# Mutating a nanobody against CusF

The target is the copper-binding protein CusF from Alphaproteobacteria.

Target sequence: MKGMSGMAGMDKKAPAAKTGQGVGVITAIDAKANKLTIQHGPIPAVGWPAMTVAFKANPPTLLRGLRVGQRIGFDVKTQGMAAEVTAVRPQ

Starting nanobody (the binder and first baseline, numbered sequentially): QVQLVESGGGSVQAGGSLRLSCAASGYTVSNGNNGWFRQAPGKEREGVAALFPGYRYTYYADSVKGRFTVSLDNAKNTVYLQMNSLKPEDTALYYCAAINPKGIVNFPEESFDYWGQGTQVTVSA

Folding the sequences together gives this model.
Amino acid sequence: MKGMSGMAGMDKKAPAAKTGQGVGVITAIDAKANKLTIQHGPIPAVGWPAMTVAFKANPPTLLRGLRVGQRIGFDVKTQGMAAEVTAVRPQ
Amino acid sequence: QVQLVESGGGSVQAGGSLRLSCAASGYTVSNGNNGWFRQAPGKEREGVAALFPGYRYTYYADSVKGRFTVSLDNAKNTVYLQMNSLKPEDTALYYCAAINPKGIVNFPEESFDYWGQGTQVTVSA
């Protein structure tokens, strides 16, 4: 009965969160939409091949100082069909 | 103008099978990212399966892995969801959804631009 909002309804039956680390090149930044697009290599910990993915940043302040074309290491957290970048490191 | 029309829903006993269809117009299914979502009464909508043909990548929710299969039919411009070994907990309104084909994967459901009207699946014990 609980869990009335979108993903915020994280009841005890919500999908397990998975985490991983990736490396890639930033291809787009949309600070207004809190989006970071990364062309990254495989991330086996979350079952991903090499792909170009648009992520939400959490926290959104991770986007400060990033530039298109920059090569980064990053942490990702997935839950169901949700995916967020949770840390960014220069390469 | 993009339209997505689901069909193939219905009532079935536990253990049964159904195949859902999502016929697309104004959009070529092989050039985009396609997903199936479901919403049971009193629950939040959840992603069930998604197909990302440009990366040869398919996502399945853990609750449906091994039972559900998503596929494309390019000639009919249609996405299918084959649902086998159905359980009462699979009862839900099932939606197909699509993302504008830019070669970029968008995972959250709010990133899907186009949605069908939904087709009801009811699985009785």

Every structure and binding outcome here comes from computation rather than experiment.

## Step 1: F107R

Problem: If F107R is made in CDR3, would you predict a stronger or weaker binder?

Solution: Weaker, by prediction. Binder Phe107 packs against target Trp48 and Val53, whereas the arginine variant cannot be docked with confidence. A charged group probably suits these nonpolar neighbours poorly. The baseline stays.

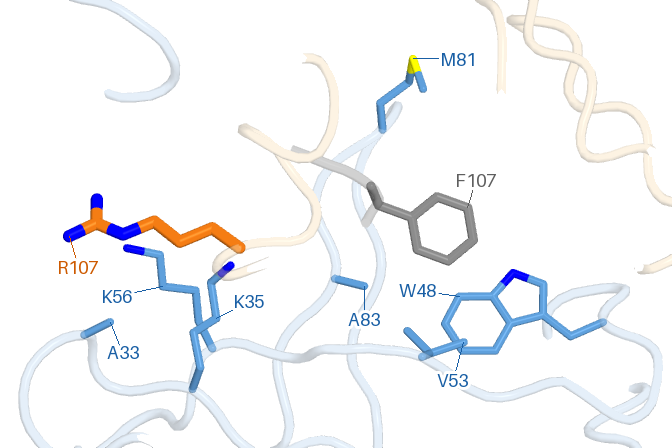
F107R, laid onto the earlier pose, near target Trp48 and Val53, with the old side chain gray, the new one orange and target residues blue. These views use one predicted model apiece and draw its polar contacts as dashes; some don't hold up in repeat predictions, and the text doesn't count them.

## Step 2: Y55I

Problem: Does the CDR2 variant Y55I gain or lose predicted affinity?

Solution: It loses much of its predicted affinity and is discarded. Binder Tyr55 rests on target Met51 and Thr52 and hydrogen-bonds to the Thr52 backbone. The variant has no reliable pose, perhaps because isoleucine offers neither a ring nor a hydroxyl.

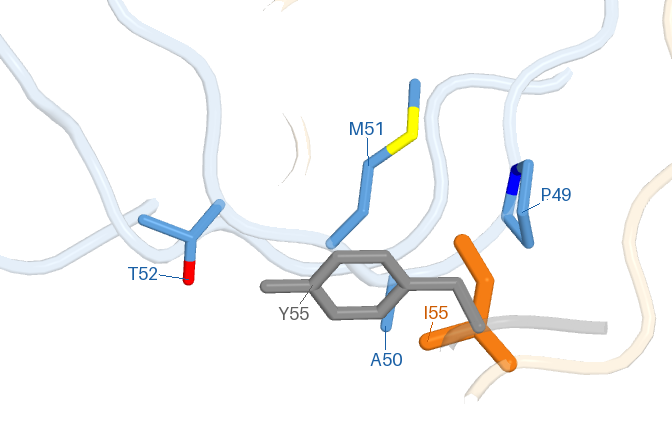
Y55I beside target Met51 and Thr52.

## Step 3: Y57H

Problem: Does Y57H, in CDR2, make the modelled association less stable?

Solution: Yes, the modelled association becomes far less stable. Binder Tyr57 lies against target Trp48, Pro49 and Met51; with histidine, the binder's placement is uncertain. The smaller, more polar ring may cover this hydrophobic patch poorly. Tyrosine stays.

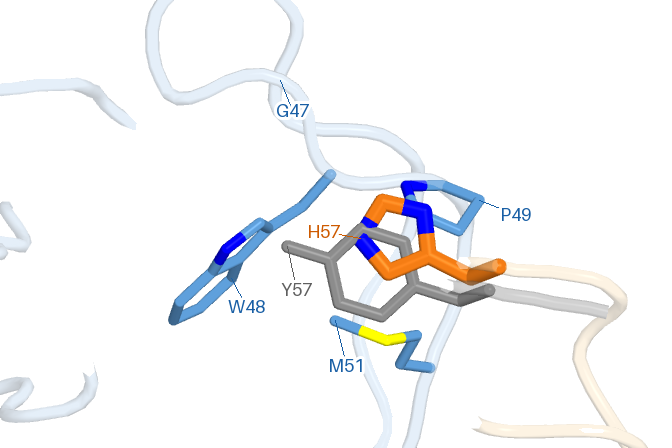
Y57H beside target Trp48, Pro49 and Met51.

## Step 4: F112Y

Problem: Does F112Y, in CDR3, bring about stronger predicted binding than the baseline's?

Solution: Yes, predicted binding is much stronger, and this becomes the baseline. Binder Phe112 packs on target Met81, yet Tyr112, with its added hydroxyl, makes no consistent target contact. Binder Tyr55 also stops packing on target Thr52. The contacts do not explain the gain.

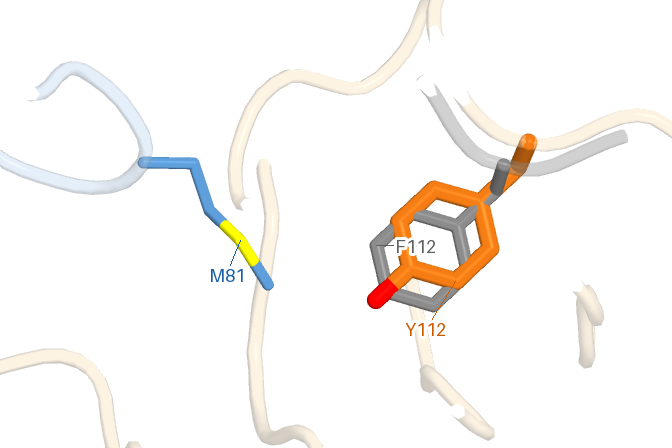
F112Y near target Met81.

## Step 5: S111D

Problem: True or false: the CDR3 variant S111D is expected to outbind the baseline.

Solution: False, the two roughly tie in the prediction. Binder Ser111 only grazes target Lys35, while aspartate forms a salt bridge with it. The cost of stripping water from both charges may offset their attraction. The baseline stays.

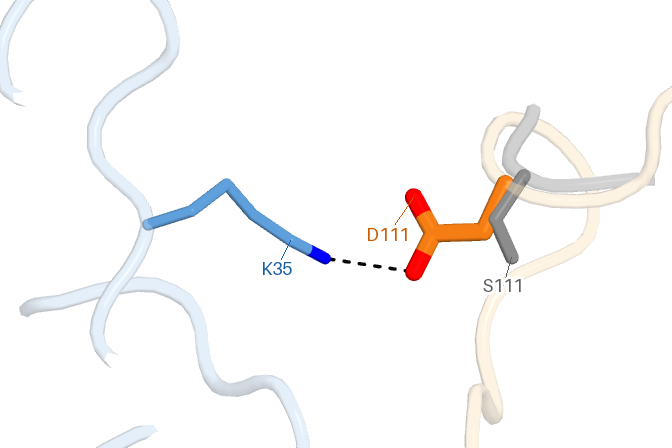
S111D beside target Lys35.

## Step 6: P101D and S111D

Problem: Do P101D and S111D together, both in CDR3, help or hurt predicted binding?

Solution: They help predicted binding, and both join the baseline. Binder Asp111 again pairs with target Lys35, and binder Ala50 and Tyr112 now pack on target Met81. Neither proline nor aspartate at 101 touches the target consistently. Since S111D alone ties, P101D appears to matter, by itself or in combination, perhaps by letting the loop settle differently.

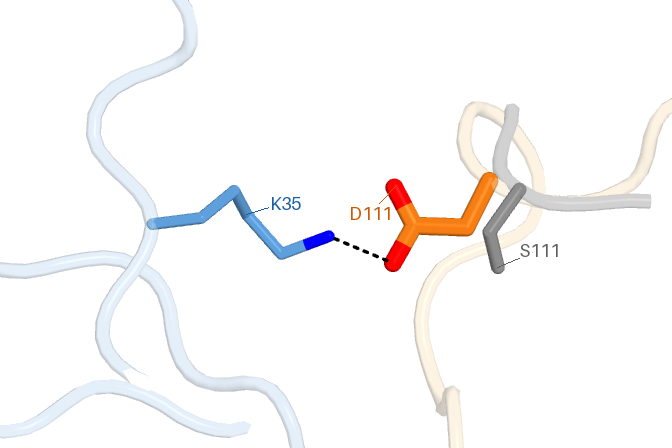
S111D, one of the two mutations, beside target Lys35.

## Step 7: I104V

Problem: If I104V is made in CDR3, would you predict a stronger or weaker binder?

Solution: Neither; the prediction is comparable to before. Binder Ile104 brushes target Thr37, Thr52 and Ala54, while the shorter valine packs on Ala54. Binder Asn106 gains a hydrogen bond to target Lys35, and binder Glu110 meets target Lys56, without net benefit. Either branched side chain seems adequate, and isoleucine stays.

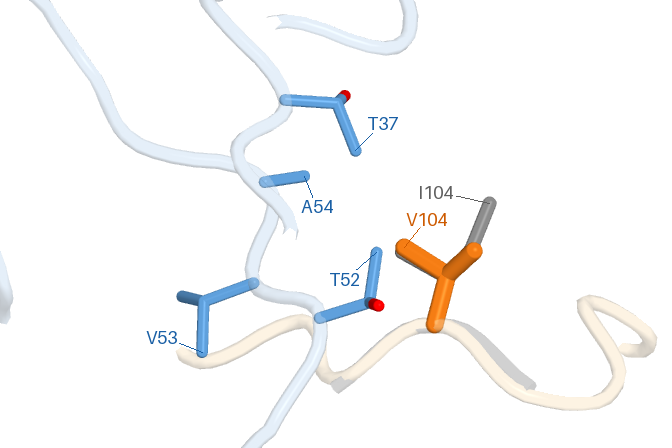
I104V among target Thr37, Thr52 and Ala54.

## Step 8: Y55I

Problem: On the present baseline, does the Y55I variant gain or lose predicted affinity?

Solution: It loses predicted affinity heavily and is dropped. Like tyrosine, isoleucine packs on target Met51, but the hydrogen bond to the target's Thr52 backbone disappears. Binder Phe107 gains contact with Met51 too, so nonpolar packing apparently cannot replace what tyrosine supplies.

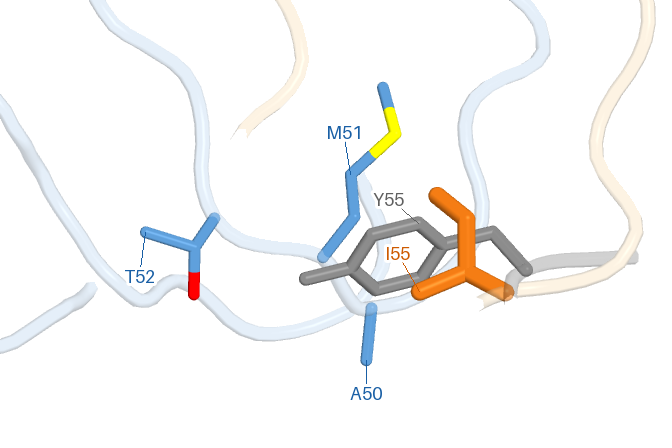
Y55I beside target Met51 and Thr52.

## Step 9: Y59S and F107R

Problem: Do Y59S in CDR2 and F107R in CDR3 make the modelled association less stable?

Solution: Yes, it is predicted to be far less stable. Binder Tyr59 covers target Gly80 and Met81, whereas serine scarcely reaches Met81. Binder Phe107 contacts target Trp48, Val53, Met81 and Ala83; arginine keeps only Trp48. Binder Phe37, Ala50 and Tyr112 also leave Met81. Uncovering that methionine is probably costly, though the two mutations' shares cannot be separated. Neither is kept.

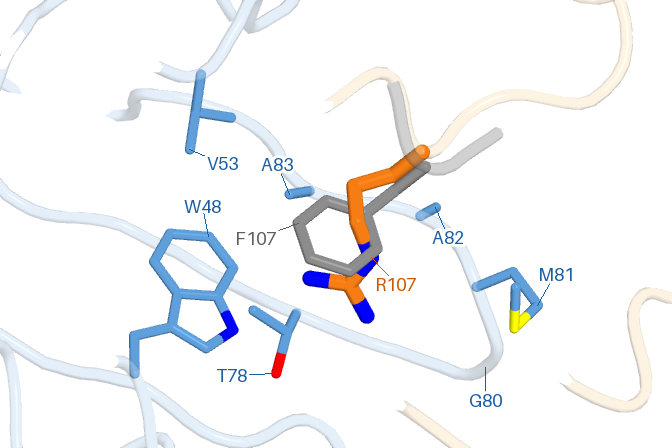
F107R, one of the two mutations, near target Trp48, Val53, Met81 and Ala83.

## Step 10: F107A

Problem: Does F107A bring about stronger predicted binding than the baseline's?

Solution: No, predicted binding weakens sharply. Phenylalanine's packing against target Trp48, Val53, Met81 and Ala83 shrinks to a glancing touch on Met81, and binder Val105 loses its backbone hydrogen bond with target Ala54. Alanine is nonpolar but probably too small for the space. Phe107 stays.

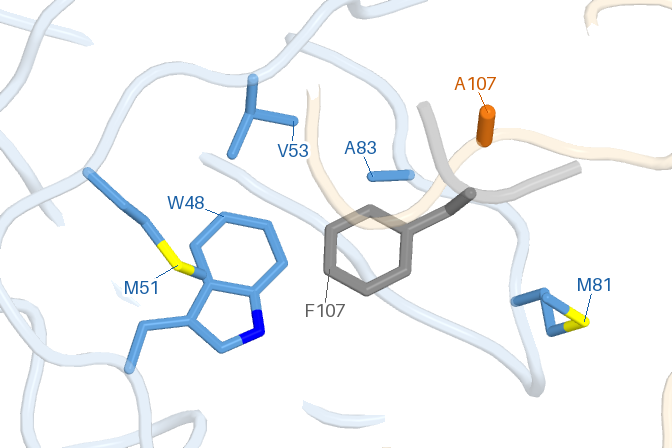
F107A among target Trp48, Val53, Met81 and Ala83.

## Step 11: N33D and Y57F

Problem: True or false: with N33D in CDR1 and Y57F in CDR2, the variant is expected to outbind the baseline.

Solution: False, it is predicted to underperform, and both mutations are dropped. Binder Phe57 keeps tyrosine's packing on target Trp48, Pro49 and Met51, and position 33 has no lasting target contact either way. Binder Asp62 even gains a salt bridge with target Lys18. The contacts leave the loss unexplained; the missing hydroxyl, the new charge or both could be responsible.

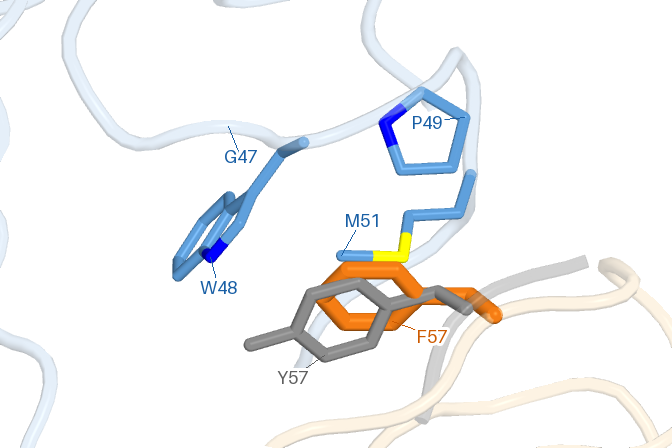
Y57F, one of the two mutations, beside target Trp48, Pro49 and Met51.

## Step 12: Y55I and Y112W

Problem: Do Y55I in CDR2 and Y112W in CDR3 help or hurt predicted binding?

Solution: They hurt badly in the prediction, and neither is kept. Binder Ile55 again touches target Met51 without bonding to the Thr52 backbone, and binder Val105 loses Met51. Binder Trp112 packs on target Met81, as tyrosine does. Y55I alone causes a large drop, so this says little about tryptophan.

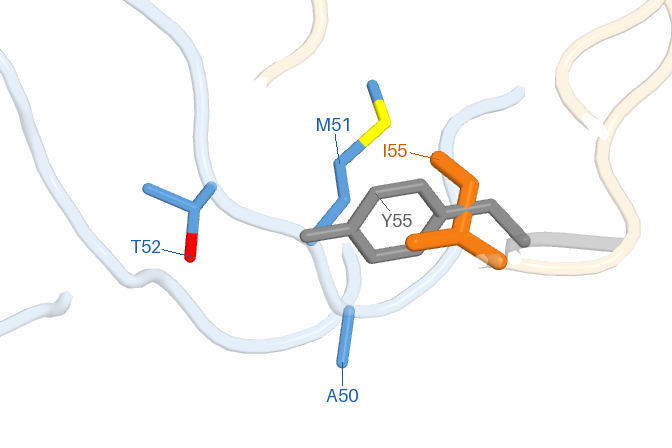
Y55I, one of the two mutations, beside target Met51 and Thr52.

## Step 13: P108N

Problem: If P108N is made in CDR3, would you predict a stronger or weaker binder?

Solution: Much stronger, by prediction, and it becomes the baseline. Binder Pro108 only skims target Met81. Asparagine packs on target Lys56 and hydrogen-bonds to the target's Ala83 backbone, plausibly anchoring the loop, since it can donate hydrogen bonds and proline cannot.

Binder Tyr59 gains a hydrogen bond to the target's Met81 backbone, and binder Ile104 and Phe107 add packing on target Thr37 and Met51, respectively. Binder Ala50 leaves Met81, and binder Asp111 now forms its salt bridge with target Lys56 instead of Lys35.

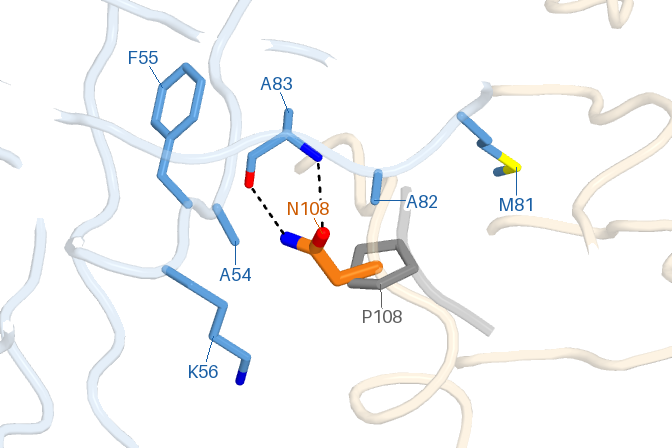
P108N near target Lys56, Met81 and Ala83.

## Step 14: Y57R

Problem: Does the Y57R variant gain or lose predicted affinity?

Solution: It loses a great deal of predicted affinity. Arginine hydrogen-bonds to the target's Gly47 backbone and keeps contact with Pro49, but gives up tyrosine's packing on target Trp48 and Met51. Binder Glu110 also takes over from Asp111 in pairing with target Lys56. As with histidine, added polarity seems a poor trade for a large hydrophobic ring. Tyr57 stays.

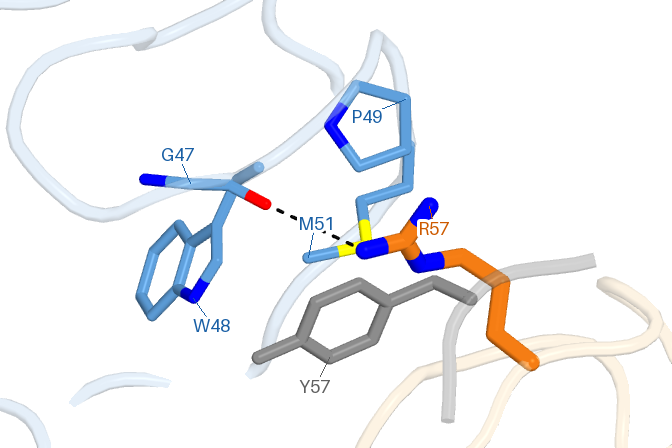
Y57R beside target Gly47, Trp48, Pro49 and Met51.

## Step 15: V105Y

Problem: Does V105Y, in CDR3, make the modelled association less stable?

Solution: Yes, the modelled association is much less stable. Both residues make backbone-to-backbone hydrogen bonds with target Thr52 and Ala54, but only valine packs on target Met51 and Val53. Binder Phe107 also loses target Met81. Tyrosine is probably too bulky to nestle against this strand, so valine stays.

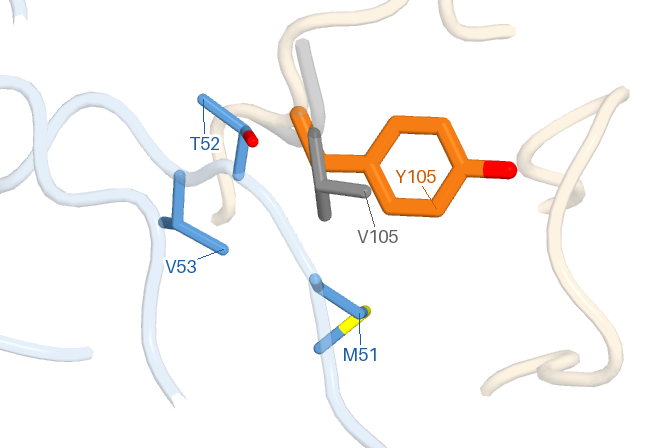
V105Y along target Met51, Thr52 and Val53.

## Step 16: F107L and D111E

Problem: Do F107L and D111E, both in CDR3, bring about stronger predicted binding?

Solution: No; predicted binding roughly matches the baseline, which stays. Binder Leu107 retains target Trp48, Met81 and Ala83 but loses Met51 and Val53. Binder Glu111, longer than aspartate, forms salt bridges with target Lys35 as well as Lys56. This result alone cannot distinguish two neutral mutations from two that cancel.

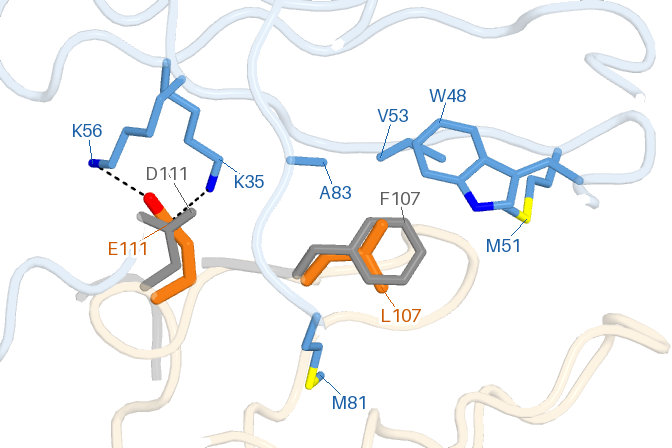
F107L and D111E near target Lys35, Trp48, Lys56, Met81 and Ala83.

## Step 17: F107L

Problem: True or false: F107L alone is expected to outbind the baseline.

Solution: False, the prediction is about a tie, and phenylalanine stays. Leucine again keeps target Trp48, Met81 and Ala83 while giving up Met51 and Val53. Set beside arginine and alanine, it suggests that position 107 needs nonpolar bulk but can do without a ring. It also implies that the extra salt bridge from D111E adds little.

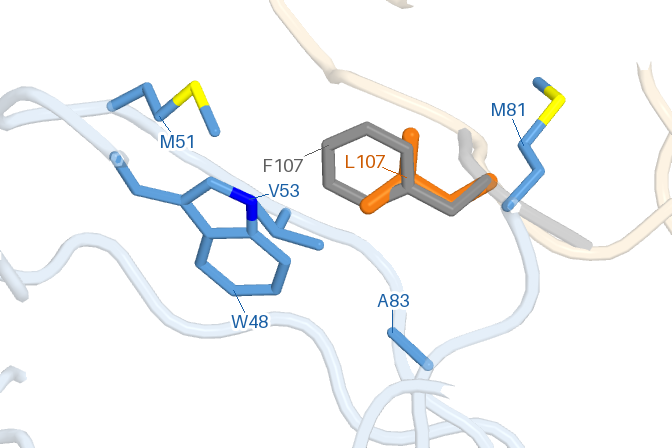
F107L among target Trp48, Met51, Val53, Met81 and Ala83.

## Step 18: Y59V

Problem: Does Y59V, in CDR2, help or hurt predicted binding?

Solution: It hurts predicted binding and is discarded. Valine still packs on target Met81, but loses tyrosine's contact with target Gly80 and its hydrogen bond to the Met81 backbone. Binder Phe107 also slips off Met81. Tyrosine's reach and hydroxyl may both be useful here.

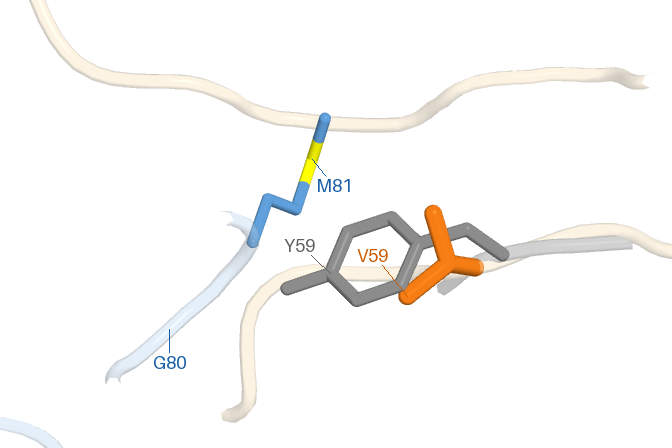
Y59V beside target Gly80 and Met81.

## What CusF wants from a binder

The best design is the baseline from step 13, carrying P101D, P108N, S111D and F112Y. It has a confidently modelled interface and is predicted to bind far better than the start.

Final sequence: QVQLVESGGGSVQAGGSLRLSCAASGYTVSNGNNGWFRQAPGKEREGVAALFPGYRYTYYADSVKGRFTVSLDNAKNTVYLQMNSLKPEDTALYYCAAINDKGIVNFNEEDYDYWGQGTQVTVSA

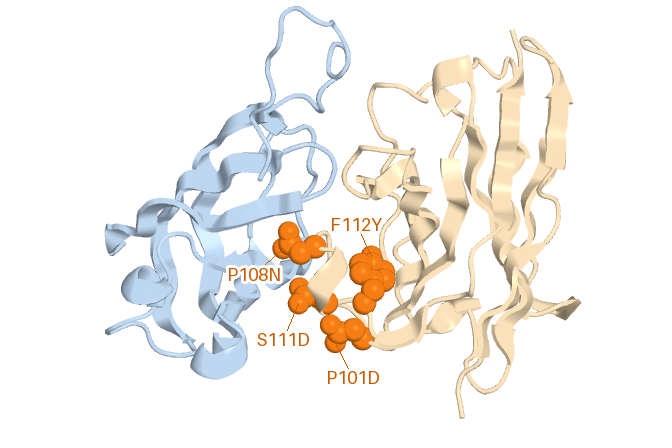
The final complex, with the target pale blue, the binder pale orange and side chains that differ from the start as orange spheres.

The predictions favor covering the target's nonpolar Trp48, Pro49, Met51, Val53 and Met81 while hydrogen-bonding to the nearby backbone. In the binder's CDR2, that means tyrosine at 55 and 59, bonding to target Thr52 and Met81 respectively, and at 57, covering target Trp48, Pro49 and Met51.

In the binder's CDR3, they favor compact valine at 105 along the target strand, phenylalanine or leucine at 107, and asparagine at 108 to reach the target's Ala83 backbone. Tyrosine beats phenylalanine at 112, and Asp101 helps in company with Asp111, both for reasons that remain unclear. Binder position 104 accepts isoleucine or valine, and extra salt bridges from 111 to the target's lysines bring no evident gain by themselves.

The predictions argue against shortening the binder's CDR2 tyrosines, placing histidine or arginine at 57, crowding 105 with tyrosine, or putting arginine or alanine at 107.